# Fitting a nanobody to a mixed polar and greasy surface

This site on the chromosome replication initiation inhibitor protein poses a problem of mixed chemistry. Its helices and loops place greasy side chains beside glutamates, a glutamine and exposed backbone. A binder has to cover the nonpolar patches while giving the polar groups partners to replace the water they lose.

Target sequence: MRAGFKKINTFLMVVETGSFEEAAKRLYITPSAVSLRLSSLENEVGEKLILRRRPCVPTAKGEIFYQYALALREVKLQLDNAFNSKAADDK

Starting nanobody: EVQLVESGGRLVRTGGSLRLSCAASGYTVSYFGHGWFRQAPGKEREVVAAIQAIFGKTWYADSVKGRFTISRDNAKNTVYLQMNSLKPEDTAVYYCARGLMYRSGGGYRVRALYWGQGTQVTVSS

All structures and binding outcomes here are computed, not measured. Each trial makes replacements in the parent, the best design so far. Residues are numbered sequentially along each chain, without an antibody numbering scheme, and CDR1 to CDR3 are the nanobody's binding loops.

## Trial 1

Problem: The binder's Gly99, in CDR3, only grazes target Glu63 and Gln67. Can Gly99 to Asp be regarded as beneficial?

Solution: No, it is predicted to be highly detrimental, and no reliable pose emerges. A carboxylate here may crowd the interface and repel target Glu63.

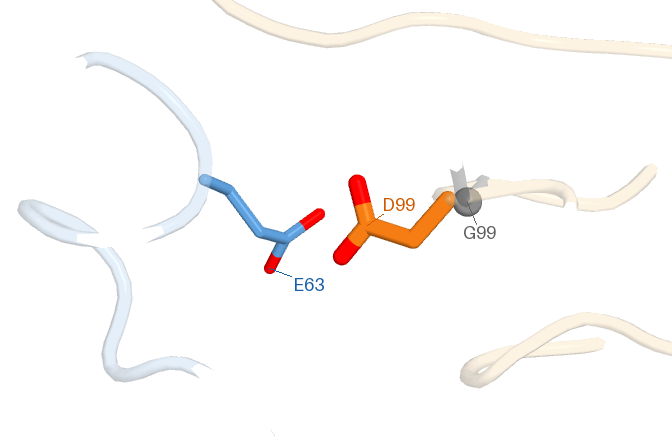
Gly99 to Asp laid onto the parent's pose, with the old residue gray, the new one orange and target Glu63 blue. Throughout, dashed lines are the polar contacts of just the one model drawn; only those that persist from model to model count as bonds in the text.

## Trial 2

Problem: Phe55, in CDR2, rests on target Ala71. Would Phe55 to Asn be expected to raise or lower binding?

Solution: Lower it sharply, most likely. The variant cannot be placed with confidence, and a small polar amide is probably a poor cover for this nonpolar spot.

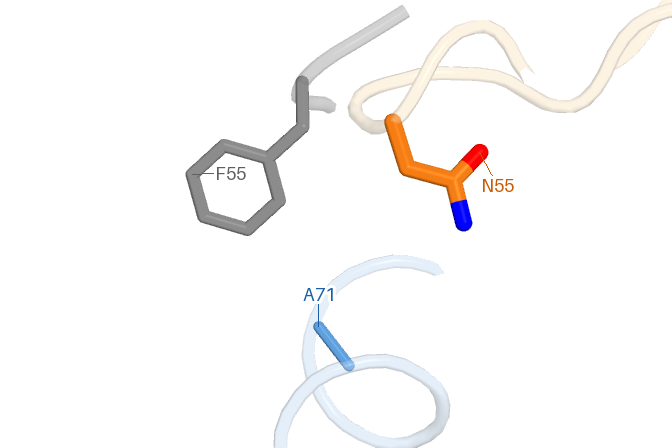
Phe55 to Asn, with target Ala71.

## Trial 3

Problem: In CDR3, Arg98 forms a salt bridge with target Glu63, while Leu100 lies against target Val15, Pro58 and Tyr66. If we introduce Arg98 to Tyr and Leu100 to Pro, should the binder improve?

Solution: No, expect a steep decline, with no dependable pose. Tyrosine removes the charge pair and proline may distort the loop, but their effects cannot be separated.

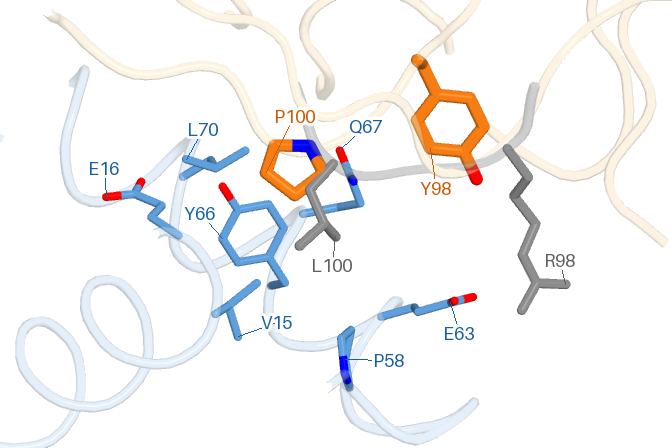
Arg98 to Tyr and Leu100 to Pro, with target Val15, Glu16, Pro58, Glu63, Tyr66, Gln67 and Leu70.

## Trial 4

Problem: Does Leu100 to Val alone undermine the parent's fit against target Val15, Pro58 and Tyr66?

Solution: Yes, predicted binding falls and the pose becomes uncertain. In this parent, the shorter side chain may reach the patch less well.

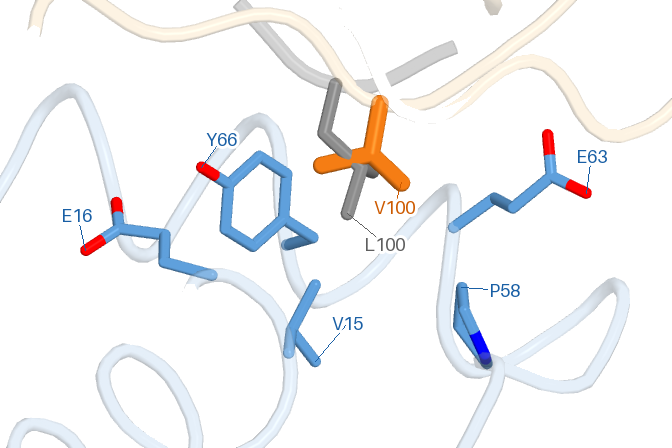
Leu100 to Val, with target Val15, Glu16, Pro58, Glu63 and Tyr66.

## Trial 5

Problem: Tyr102, in CDR3, contacts target Glu16 and Leu70. Is Tyr102 to Lys beneficial?

Solution: No, it is computed to be strongly detrimental, leaving no trustworthy pose. Lysine could in principle pair with the glutamate, but its flexible chain may be a poor substitute for a flat ring.

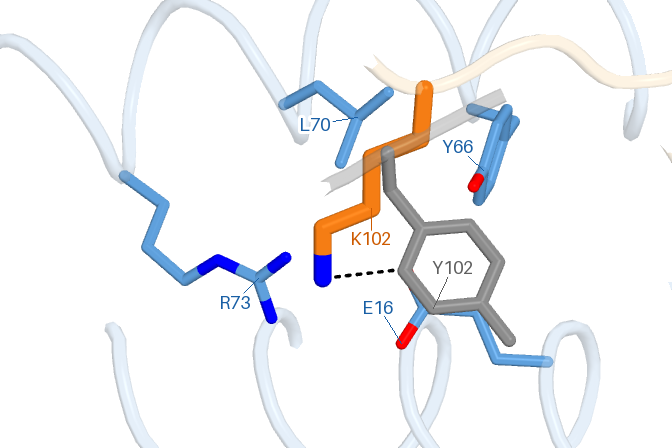
Tyr102 to Lys, with target Glu16, Tyr66, Leu70 and Arg73.

## Trial 6

Problem: Ile54, in CDR2, leans on target Gln67 and Tyr68, and binder Tyr102 on target Glu16 and Leu70. Would Ile54 to Leu with Tyr102 to Arg raise or lower binding?

Solution: The prediction is a large drop, without a settled pose. Losing the ring is again a plausible cause, though leucine's different branching may contribute.

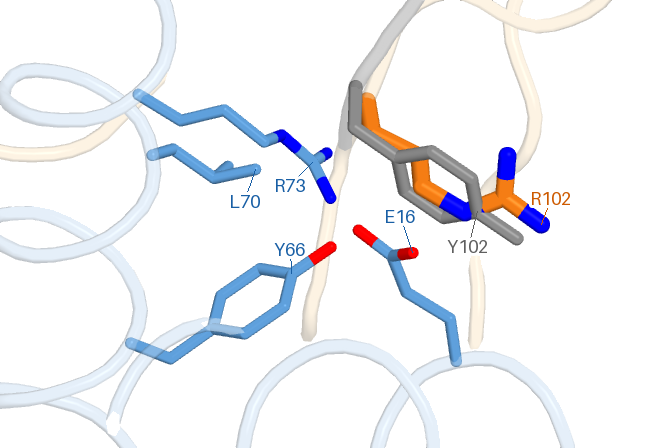
Tyr102 to Arg, with target Glu16, Tyr66, Leu70 and Arg73.

## Trial 7

Problem: Phe32, in CDR1, covers target Ala60, Glu63 and Ile64, while binder Leu100 meets target Val15, Pro58 and Tyr66. Should we expect improvement from Phe32 to Lys with Leu100 to Asn?

Solution: No, expect a severe decline. No convincing complex appears, perhaps because both replacements put polar groups against largely nonpolar surfaces. The starting design remains the parent.

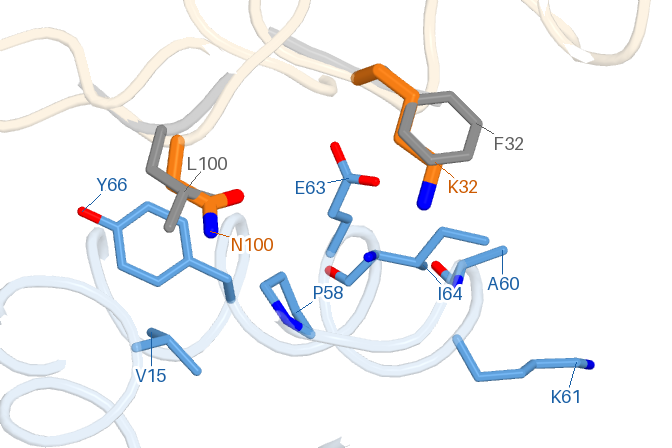
Phe32 to Lys and Leu100 to Asn laid onto the parent's pose, with target Val15, Pro58, Ala60, Lys61, Glu63, Ile64 and Tyr66.

## Trial 8

Problem: Phe32 to Tyr adds a hydroxyl to the binder's ring over target Ala60, Glu63 and Ile64. Does it undermine what the parent does well?

Solution: No, it is predicted to build on it, and this variant becomes the parent. The ring keeps target Glu63 and Ile64 but leaves Ala60. Elsewhere, binder Tyr102 gains a hydrogen bond to the backbone of target Glu16, and binder Gln52 takes over its contact with target Leu70. The benefit may come from a small resettling of the interface.

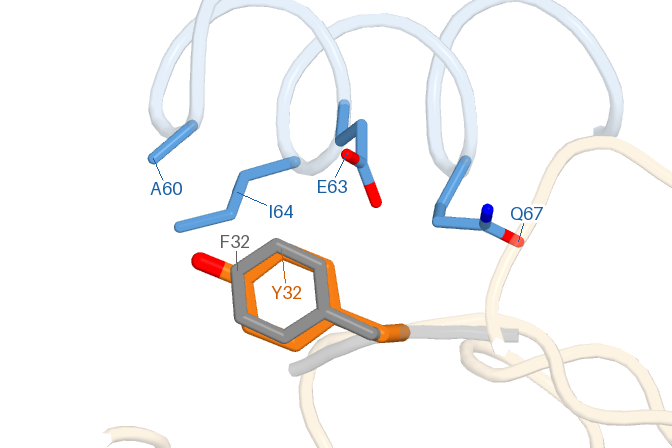
Phe32 to Tyr, with target Ala60, Glu63, Ile64 and Gln67.

## Trial 9

Problem: Binder Tyr102 now touches target Glu16 and hydrogen bonds to its backbone. Can Tyr102 to Asn be regarded as beneficial?

Solution: No, it is modelled as detrimental. Asparagine hydrogen bonds to target Glu16 and touches Leu70, but these contacts apparently do not make up for the ring.

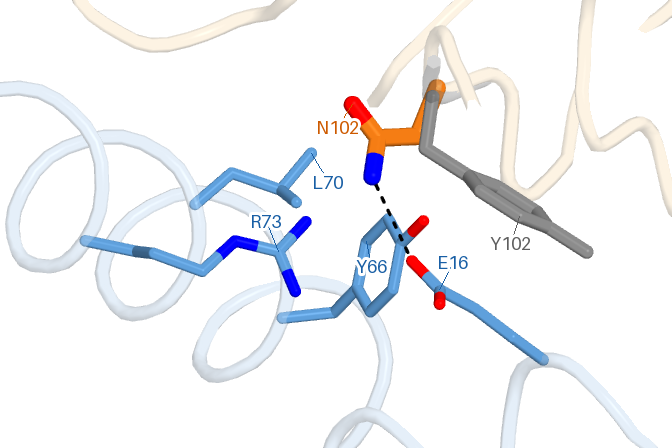
Tyr102 to Asn, with target Glu16, Tyr66, Leu70 and Arg73.

## Trial 10

Problem: Ala53, in CDR2, touches target Gln67 and makes a backbone hydrogen bond to it. Binder Leu100 sits on target Val15, Pro58 and Tyr66. Would Ala53 to Gly with Leu100 to Val be expected to raise or lower binding?

Solution: Raise it, most likely, and both are carried forward. Binder Gly53 keeps only the hydrogen bond, Val100 gives up target Pro58, and binder Gln52 leaves target Leu70. Meanwhile, target Gln67 gains hydrogen bonds from the backbones of binder Tyr31 and Ile54, plus contact with binder Phe55.

Glycine may let the loops settle closer around the glutamine. Valine alone fares worse in trial 4, but the parent differs, so neither replacement can take sole credit.

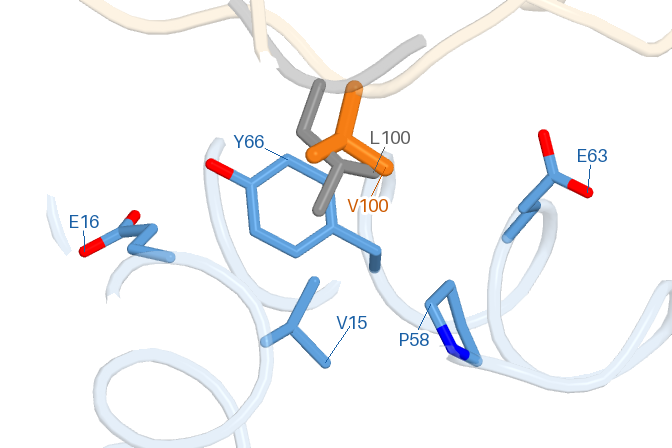
Leu100 to Val, with target Val15, Glu16, Pro58, Glu63 and Tyr66.

## Trial 11

Problem: In CDR3, Gly99 brushes target Glu63, and Arg111 hydrogen bonds to the backbone of target Val15 and Cys56. If we introduce Gly99 to Glu and Arg111 to Ile, should the binder improve?

Solution: No, expect a large decline and no credible pose. Isoleucine's side chain cannot donate hydrogen bonds, and an acid again sits near target Glu63. Either could be responsible.

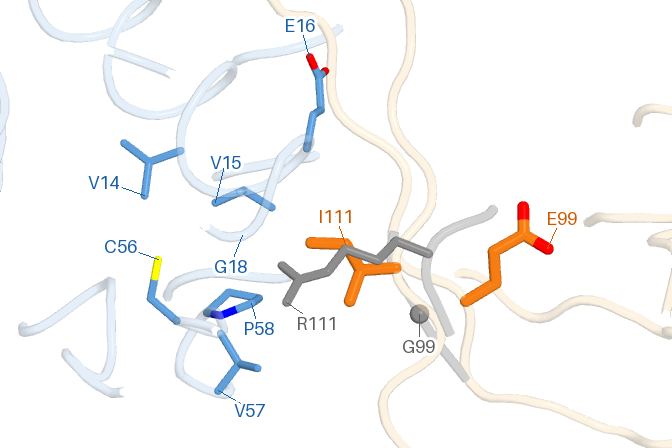
Gly99 to Glu and Arg111 to Ile laid onto the parent's pose, with target Val14, Val15, Glu16, Gly18, Cys56, Val57 and Pro58.

## Trial 12

Problem: In this parent, Tyr102 lies against target Glu16 and Leu70. Does Tyr102 to Arg undermine that arrangement?

Solution: Yes, predicted binding weakens. Arginine keeps both contacts and adds a salt bridge to target Glu16, but it also approaches target Arg73. Repulsion and the missing ring may outweigh the new charge pair.

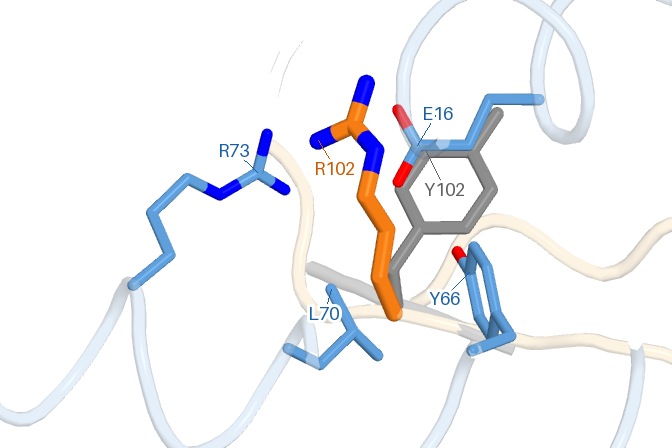
Tyr102 to Arg, with target Glu16, Tyr66, Leu70 and Arg73.

## Trial 13

Problem: Tyr31, in CDR1, hydrogen bonds through its backbone to target Gln67. Is Tyr31 to Asp beneficial?

Solution: Yes, it is predicted to help, and it joins the parent. The backbone bond persists, and the contacts do not explain the gain.

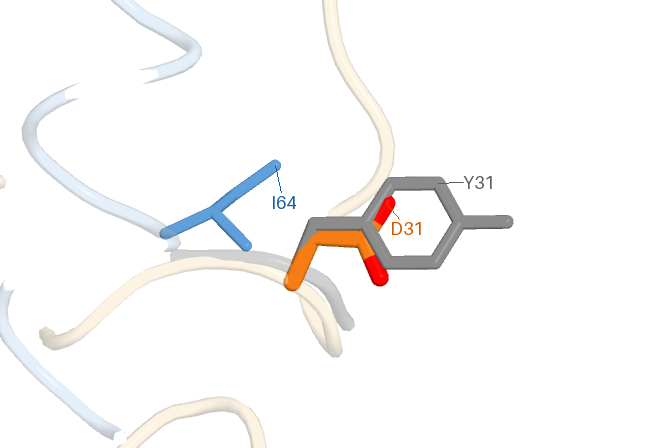
Tyr31 to Asp, with target Ile64.

## Trial 14

Problem: Binder Arg98 pairs with target Glu63, and binder Val100 touches target Val15 and Tyr66. Would Arg98 to His with Val100 to Ile raise or lower binding?

Solution: Expect much lower binding, with the pose in doubt. Histidine is shorter and mostly neutral, so it probably forfeits the salt bridge, though isoleucine's bulk may also matter.

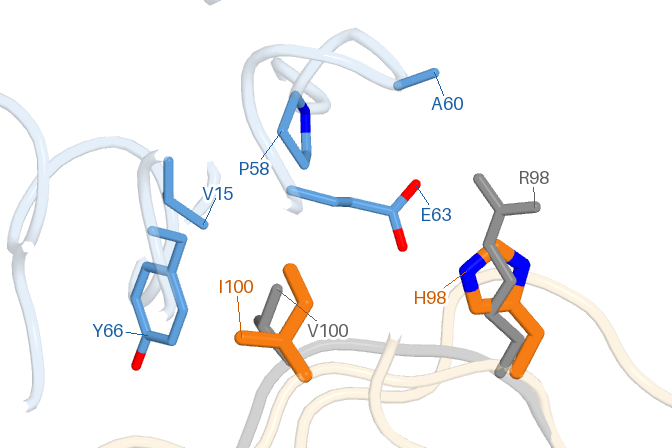
Arg98 to His and Val100 to Ile laid onto the parent's pose, with target Val15, Pro58, Ala60, Glu63 and Tyr66.

## Trial 15

Problem: Binder Tyr102 rests on target Glu16 and again hydrogen bonds to its backbone. Should we expect Tyr102 to His to improve the binder?

Solution: No, expect no meaningful change, so tyrosine stays. Histidine loses the hydrogen bond but contacts target Glu16 and Leu70, suggesting that an aromatic ring matters more than that bond.

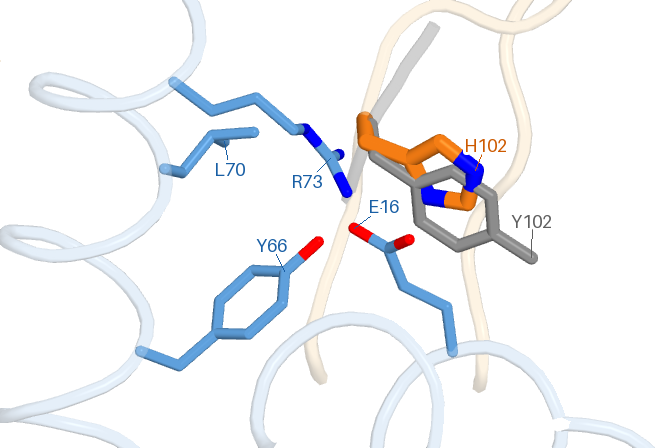
Tyr102 to His, with target Glu16, Tyr66, Leu70 and Arg73.

## Trial 16

Problem: Binder Phe55 now spans target Gln67, Tyr68 and Ala71. Does Phe55 to Leu undermine this fit?

Solution: Yes, computed binding falls steeply. Leucine reaches only target Ala71. Being greasy seems insufficient here without the breadth of the ring.

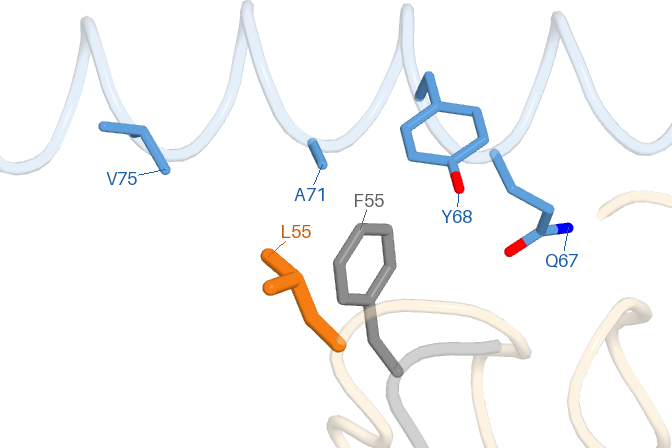
Phe55 to Leu, with target Gln67, Tyr68, Ala71 and Val75.

## Trial 17

Problem: Binder Arg98 holds its salt bridge to target Glu63. Can Arg98 to Val be regarded as beneficial?

Solution: No, it is predicted to be very detrimental, and no firm pose results. This single replacement isolates the arginine and supports the idea that its charge pair anchors the binder.

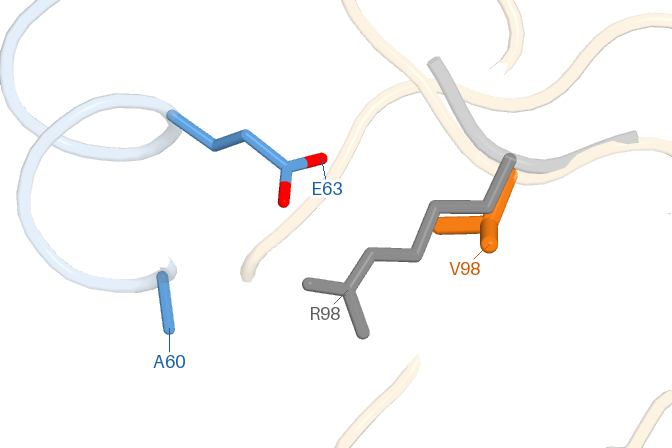
Arg98 to Val laid onto the parent's pose, with target Ala60 and Glu63.

## What this target wants

The best design carries Tyr31 to Asp, Phe32 to Tyr, Ala53 to Gly and Leu100 to Val. Its predicted binding is far better than the start's, and its interface is modelled with confidence.

Final sequence: EVQLVESGGRLVRTGGSLRLSCAASGYTVSDYGHGWFRQAPGKEREVVAAIQGIFGKTWYADSVKGRFTISRDNAKNTVYLQMNSLKPEDTAVYYCARGVMYRSGGGYRVRALYWGQGTQVTVSS

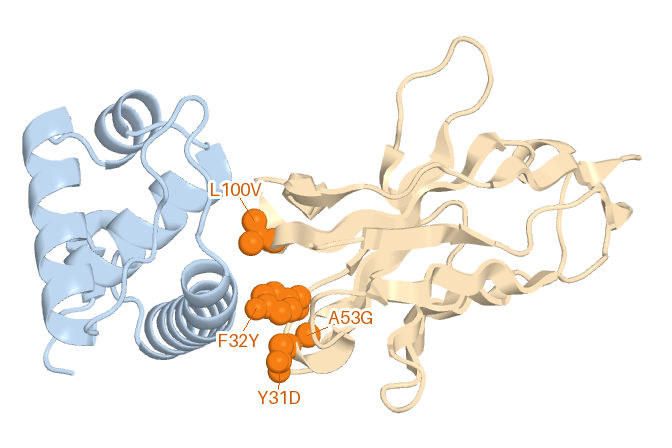
The final complex, with the target pale blue, the binder pale orange and side chains that differ from the start as orange spheres.

In CDR1 and CDR2, the predictions favor backbone hydrogen bonds from Asp31, Gly53 and Ile54 to target Gln67. Aromatic rings flank them: binder Tyr32 over target Ala60, Glu63 and Ile64, and binder Phe55 across target Gln67, Tyr68 and Ala71.

In CDR3, they favor Arg98 opposite target Glu63, a compact nonpolar residue at 100 against target Val15 and Tyr66, and tyrosine or histidine at 102 beside target Glu16. Binder Arg111 bonds to the backbone of target Val15 and Cys56, and binder Leu113 covers target Val57, Pro58 and Glu63, though the arginine is never varied alone and the leucine is never varied at all.

The predictions argue against removing the binder's arginine at 98, shrinking its ring at 55, or trading its ring at 102 for an amide or a positive charge. They also disfavor an acid at binder position 99, where glycine remains the safest choice.